Q: How does the starting antibody Fv sit on its target, the UPF0297 protein CLH_1126 from Clostridium botulinum?

Target: MSKNIEHTMQFDLNKTKEALTKAILTEVYDSLQQKGYNPINQLVGYLISGDPTYITNYNGARALVRKLERDEILEEVIKSYLEIK

Starting design: VH: QITLKESGPTLVKPTQTLTLTCTVSGFSLTEYSVHWIRQPPGKALEWLGVIYSDDDKDYNAAFMSRLTITKDNSKNQVVLTMNNMDPVDTATYYCARFSESALADDYWGQGTLVTVSS VL: DIQMTQSPSSLSASVGDRVTITCKASQDIYNVLAWYQQKPGKAPKLLIYDASKLHTGVPDRFSGSGYGTDFTFTISSLQPEDIATYFCQQVFRDPFTFGQGTKLEIK

Here is the predicted structure of the unmutated complex.
């Protein structure tokens, strides 16, 4: 019973992390695009280097992306690409 | 000790330009962003804009045609300039340090009341 | 713009009471919400960030909860020094909008 409750809580927490990560990446993507960058190039540069200056300040995108750890972002992207739930 | 203090005129005539200076101490403007926020009497707080640690800026669209935020890192000063003031712009004006790790304004100035009237 | 609706607009309670203030966002802001305290004649003070995390030096009688659009701020046992106006702010999408505030008084 307690392990089943813990699995349910972990599953719910994972969906919450997934939703927040997607929301933040979407906001950051849109802000980069509005400023005339190639958003994928900038996001990749940020993920590889850890340098937040790849991400525009516009609309608060830089502060927002830093709410996520880079390894958490990569985890969600890999899961999404591989279609792992 | 982290402090911010707003200074400038407390009375401005309609159509004039408001200039407020925020003087900071206890942190570097090259490491933290500063927000400008105002509160009209009896109304909610309104976010006006931000100047980032790298001198980039972002403004609330409702004010961006009249608003300029600048800073001098060596003087620990952030300056708000707002053109074409109107009586509806009467408010207490605050500067605040923005913490990116908290996504919140973690230290505020005491505020300065600016009245716009003839 | 994301609207933040706070309730109640004013509240009167006794020392030792549990006090609850709510804040509702017009759109999903996930957990990107802060709570502030402003005493009369003083600067606002950050209490809670990320909806539920206490800022440094904030007493543990203050707490916050919520995710998405509905958020709650609680004082577990009201103290005389807690007389203030309390407000929430969403920091997910600019303009970073505030609730209208809740004025808390002690009976």

A: All structures and binding outcomes here are computed predictions, untested by experiment. Numbering is sequential along each chain; HC and LC mark the antibody's heavy and light chains, and unmarked residues are the target's.

HC Y52, HC D54, HC D56 and HC D58 meet the target loop around N57 and N59, while HC E100 and HC L103 rest on the following helix. LC Y30 lies along another helix, and LC F92 spans the two. Antibody carboxylates pair with target R62, R66 and K67, and LC R93 pairs with target E27.

Q: What does N to D at LC position 31 do?

A: The asparagine hydrogen-bonds to target K67. Predicted binding is slightly stronger with aspartate, and this mutant becomes the running best. The hydrogen bond turns into a salt bridge, so the lysine, already paired with LC D50, seems to welcome more negative charge.

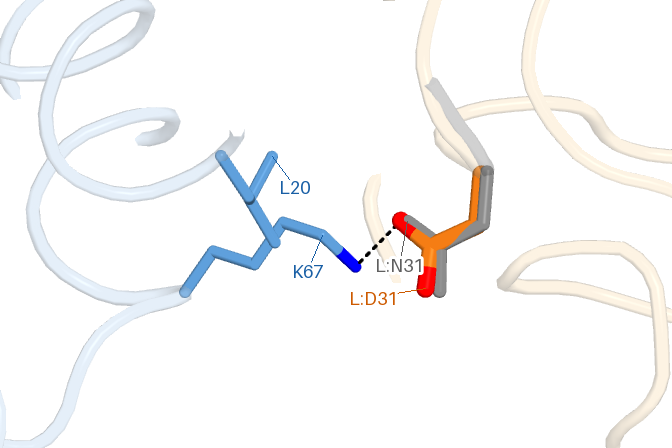
N to D at LC position 31 near target L20 and K67, with the old side chain gray, the new one orange and target residues blue. In every panel, a dashed line is a polar contact in that particular model; the text goes by what most predictions agree on, which may be fewer bonds.

Q: What about D to I at HC position 58, together with V to T at LC position 32?

A: HC D58 touches target Y58 and hydrogen-bonds to the N59 backbone; LC V32 leans on K67. The pair makes predicted binding slightly weaker and is dropped. Threonine still touches K67, but isoleucine meets only N57, and HC Y52 loses its hydrogen bonds to the loop. Disturbed polar contacts may be responsible, though the two effects cannot be separated.

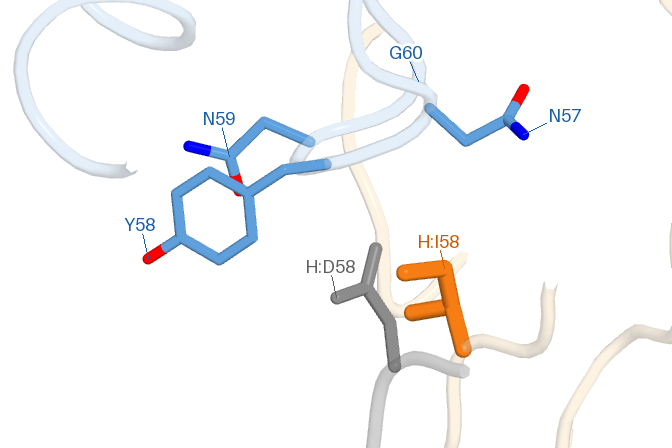
D to I at HC position 58, beside target N57 through G60.

Q: And E to S at HC position 31?

A: This CDR-H1 glutamate has no lasting contact with the target. Predicted binding is about the same, so the running best stands. Serine makes no steady contact either, suggesting the position lies outside the interface.

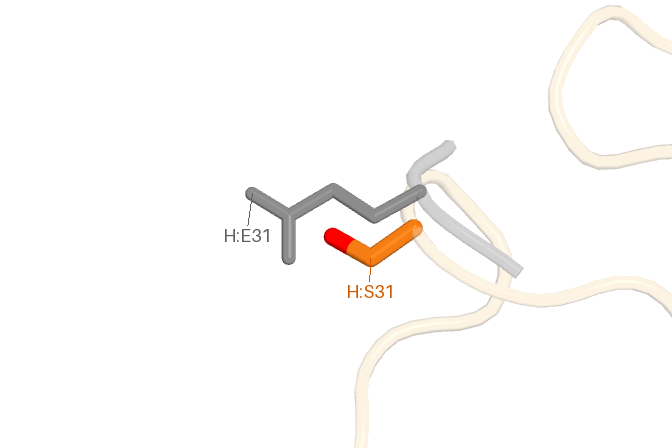
E to S at HC position 31, with no target residue close enough to show.

Q: How does Y to I at LC position 30 fare?

A: The tyrosine covers target A19, L20 and A23. Predicted binding hardly moves, and tyrosine stays. Isoleucine lies against L20, A23 and I24, apparently exchanging one hydrophobic contact for a comparable one.

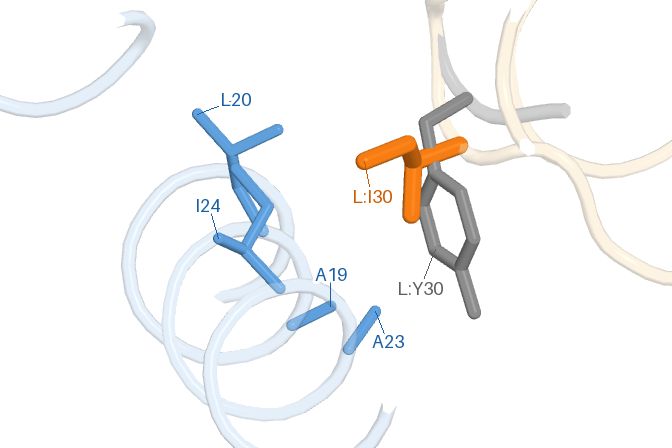
Y to I at LC position 30, with target A19, L20, A23 and I24.

Q: And Y to L at that position?

A: Leucine replaces the same ring over target A19, L20 and A23. There is little change in predicted binding, and the mutant is set aside. Leucine touches A23 and I24, so this patch does not seem to require an aromatic partner.

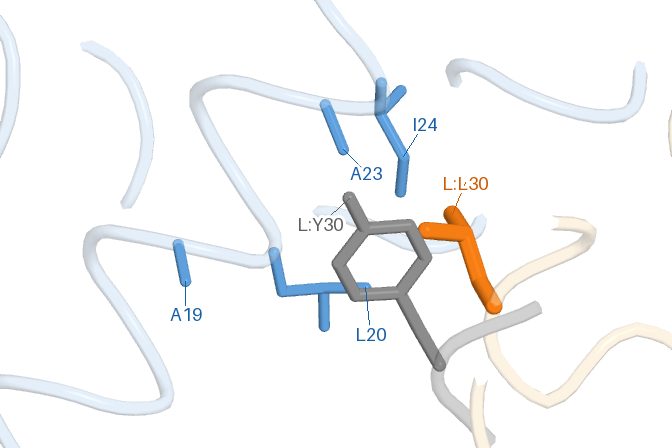
Y to L at LC position 30, with target A19, L20, A23 and I24.

Q: What happens with D to E at HC position 58?

A: The aspartate contacts target Y58 and the N59 backbone. Predicted binding stays about level, and aspartate is retained. Glutamate keeps the Y58 contact but loses the hydrogen bond to N59, which suggests that this bond is dispensable while the side chain remains acidic.

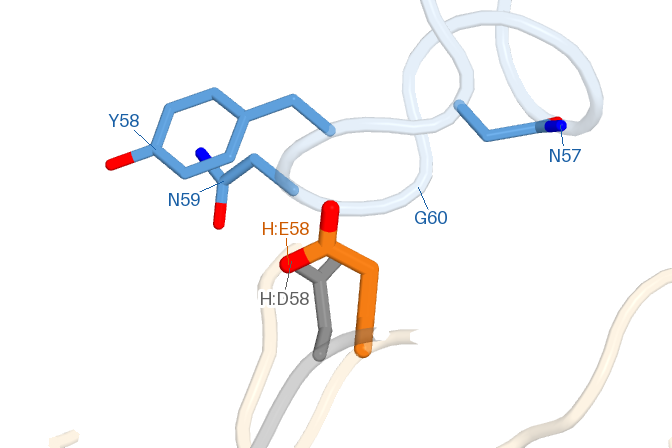
D to E at HC position 58, beside target N57 through G60.

Q: What comes of F to Y at HC position 98?

A: This CDR-H3 phenylalanine only grazes target A63. The mutant roughly matches the running best in predicted binding and is not kept. Tyrosine sits more fully on A63, but hydrogen bonds from HC Y52 to G60 and LC Y67 to T16 disappear, perhaps offsetting that.

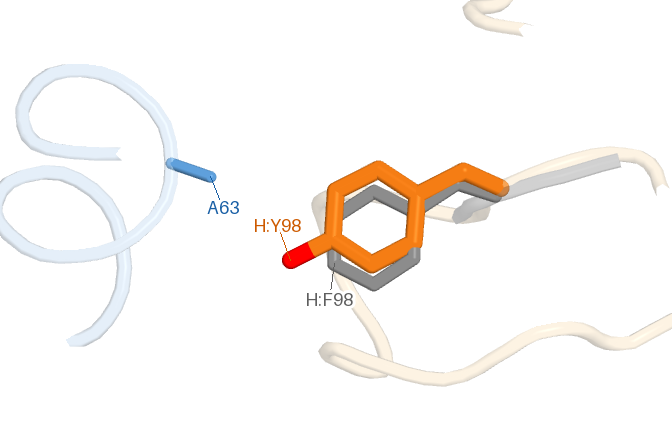
F to Y at HC position 98, next to target A63.

Q: How about D to L at HC position 58?

A: Again the aspartate starts against target Y58, bonded to the N59 backbone. Predicted binding is weaker, so the substitution is discarded. Leucine touches N59 but its side chain cannot hydrogen-bond, and HC Y52 loses its bonds to the N57 and G60 backbones, as in the isoleucine mutant. Since glutamate is tolerated, this loop probably prefers a polar or acidic neighbor to a hydrophobic one.

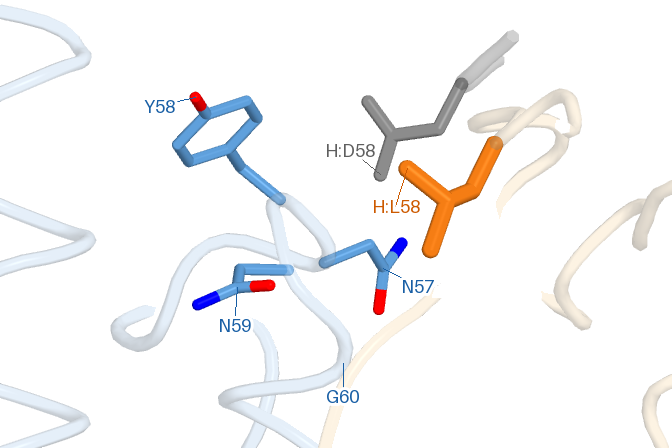
D to L at HC position 58, beside target N57 through G60.

Q: What if V to L at LC position 91 comes with D to Q at LC position 94?

A: Both are in CDR-L3, where the valine has no steady target contact and the aspartate rests on N59. Predicted binding is far stronger, making this the running best. Leucine brushes target L64, glutamine stays on N59, and HC F98 settles against A63. Leucine may fill space better, and a neutral amide may suit N59, but these modest contact changes do not explain so large a gain, and neither substitution can be credited alone.

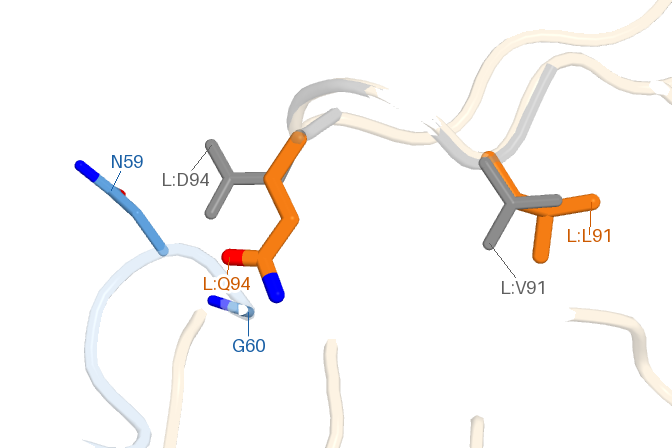
V to L at LC position 91 and D to Q at LC position 94, with target N59 and G60.

Q: What does S to D at HC position 99 do?

A: The serine, though in CDR-H3, has no persistent target contact. Predicted binding is essentially unchanged, and serine stays. Aspartate also finds no target partner, so its charge presumably goes unused.

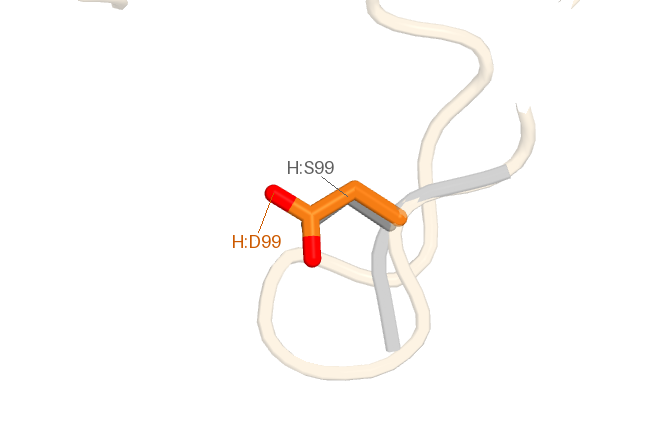
S to D at HC position 99, with no target residue close enough to show.

Q: And Y to T at LC position 30?

A: The tyrosine now lies on target L20 and A23. Threonine gives slightly stronger predicted binding and joins the running best. It touches only L20, while the framework residue LC Y67 gains a hydrogen bond to the L20 backbone and HC D56 gains one to N57. A smaller side chain may let the helix settle closer to the framework.

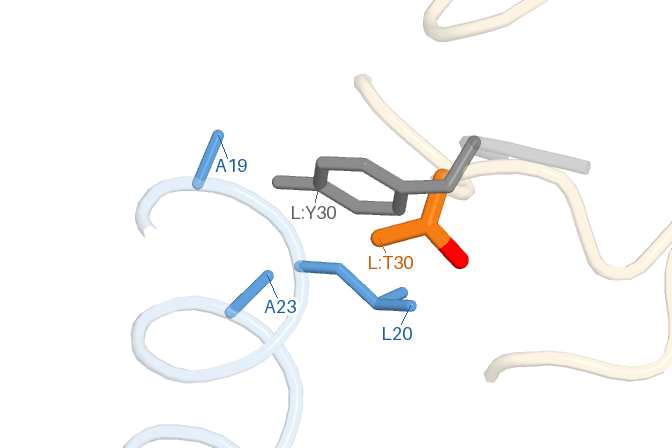
Y to T at LC position 30, with target A19, L20 and A23.

Q: How does S to D at HC position 99 behave in this background?

A: The serine still lacks a steady target contact. Once more predicted binding barely shifts, and the running best is unchanged. Aspartate engages nothing on the target, and only small packing changes appear elsewhere.

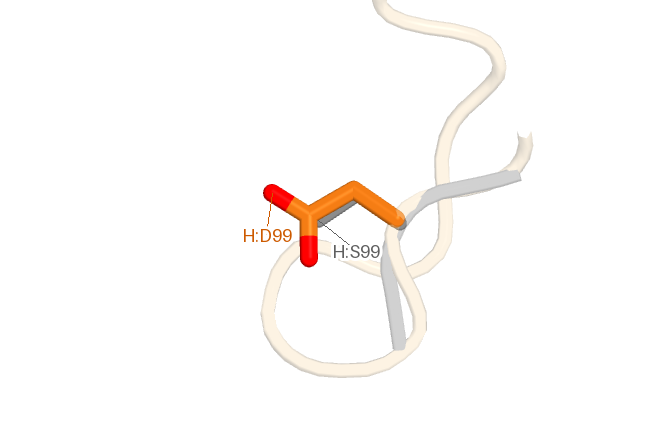
S to D at HC position 99, with no target residue near enough to draw.

Q: What about F to Y at LC position 96?

A: This CDR-L3 phenylalanine makes no consistent contact with the target. Predicted binding comes out slightly stronger, and tyrosine is carried forward. It just reaches target N59 and G60. Its hydroxyl may suit that polar loop, although no new hydrogen bond appears.

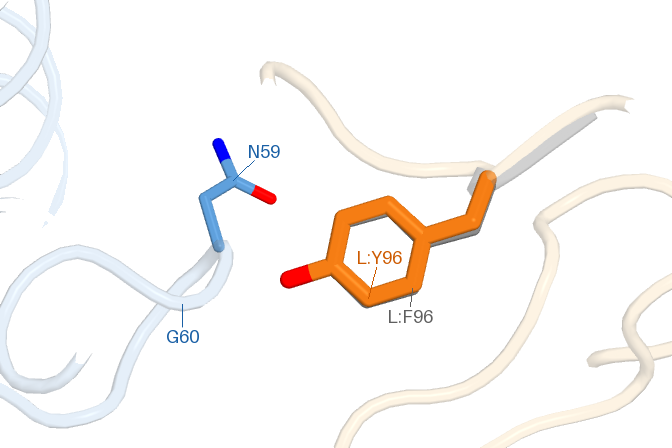
F to Y at LC position 96, near target N59 and G60.

Q: What follows from T to W at LC position 30?

A: The threonine touches only target L20. With tryptophan, predicted binding is far weaker, so threonine stays. The new ring contacts target M1, A23, I24 and L64, and the antibody sits differently on the target. Tryptophan is probably too bulky for the original arrangement, so touching more residues brings no benefit.

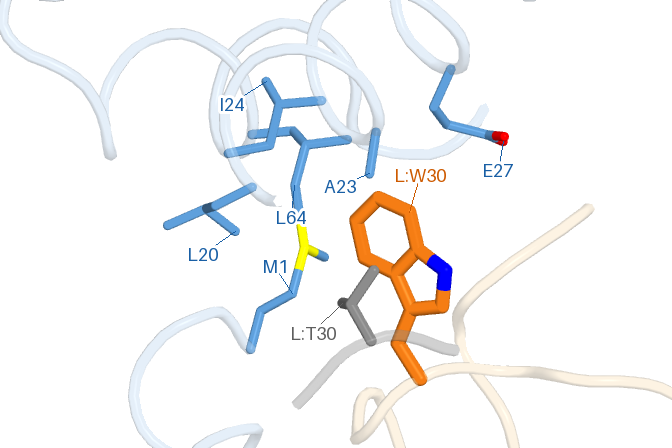
T to W at LC position 30, with target M1, L20, A23, I24, E27 and L64.

Q: And L to I at HC position 103, combined with F to Y at LC position 92?

A: HC L103 lies on target A63, L64 and K67, and LC F92 on A23, E27 and L64. Predicted binding is much the same, and neither substitution is adopted. Isoleucine preserves the leucine's contacts, while tyrosine keeps only E27. HC D54 loses its salt bridge to R62 as HC D56 gains one to K35, so gains and losses may cancel.

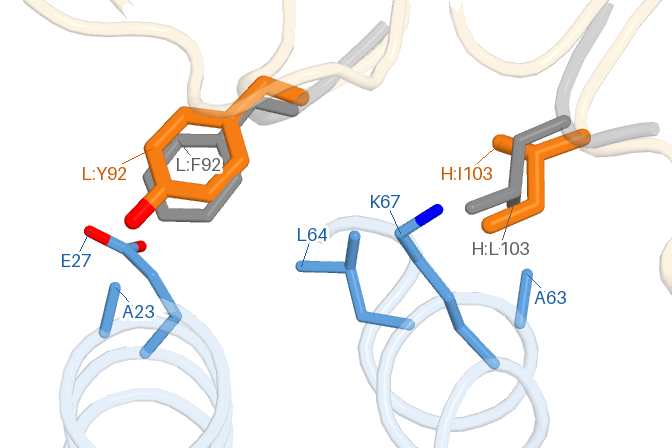
L to I at HC position 103 and F to Y at LC position 92, with target A23, E27, A63, L64 and K67.

Q: What does F to V at LC position 92 do?

A: The phenylalanine bridges two target helices through A23, E27 and L64. Valine leaves predicted binding weaker and is not retained. It reaches only L64, and neighboring LC R93 no longer lies snugly against E27. Spanning this gap likely takes a large side chain, consistent with the tolerated tyrosine mutant.

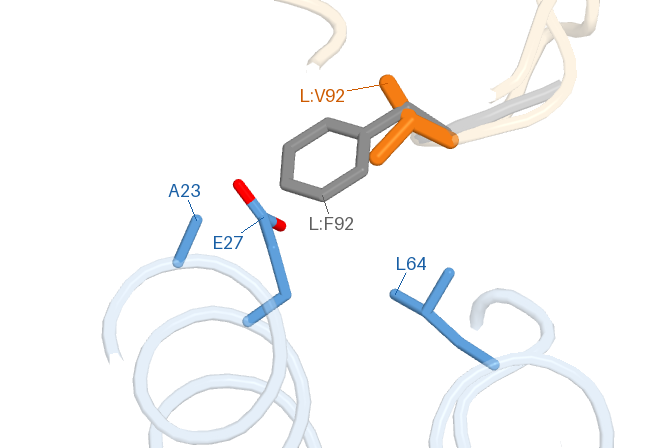
F to V at LC position 92, with target A23, E27 and L64.

Q: Which design is best overall?

A: It keeps the starting HC and carries five LC substitutions: Y to T at position 30, N to D at position 31, V to L at position 91, D to Q at position 94 and F to Y at position 96. Its predicted binding is far stronger than the starting design's, and its interface is modelled with confidence.

Final design: VH: QITLKESGPTLVKPTQTLTLTCTVSGFSLTEYSVHWIRQPPGKALEWLGVIYSDDDKDYNAAFMSRLTITKDNSKNQVVLTMNNMDPVDTATYYCARFSESALADDYWGQGTLVTVSS VL: DIQMTQSPSSLSASVGDRVTITCKASQDITDVLAWYQQKPGKAPKLLIYDASKLHTGVPDRFSGSGYGTDFTFTISSLQPEDIATYFCQQLFRQPYTFGQGTKLEIK

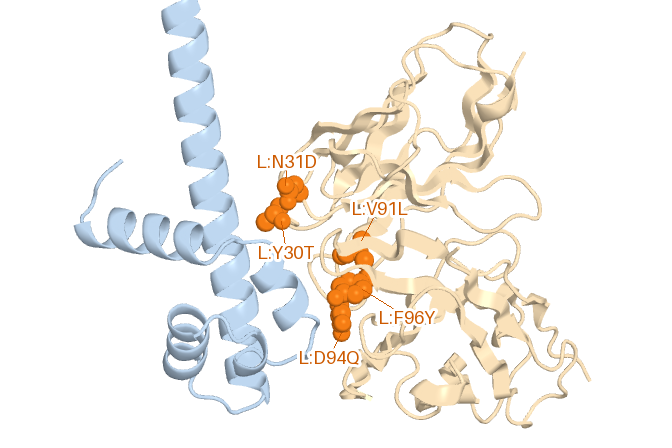
The final complex, with the target pale blue, the antibody pale orange and side chains that differ from the start as orange spheres.

Q: So what does this target want from a binder?

A: The predictions favor complementary charges around a hydrophobic center. Target K67 takes LC D31 and LC D50, R62 takes HC D54, R66 takes HC E100, and E27 takes LC R93. Between them, an aliphatic side chain at HC position 103 and aromatic ones at HC position 98 and LC position 92 cover target A23, A63 and L64.

Along the target loop from N57 to G60, they favor polar partners: HC Y52 and the acidic residues of CDR-H2, with LC Y96 at the edge. LC L91 and LC Q94 are favored as a pair. Beside target L20, a small threonine does best at LC position 30.

They argue against tryptophan at LC position 30, a hydrophobic residue at HC position 58 and shrinking LC F92 to valine. The substitutions at HC positions 31 and 99, which never steadily touch the target, offer no predicted gain.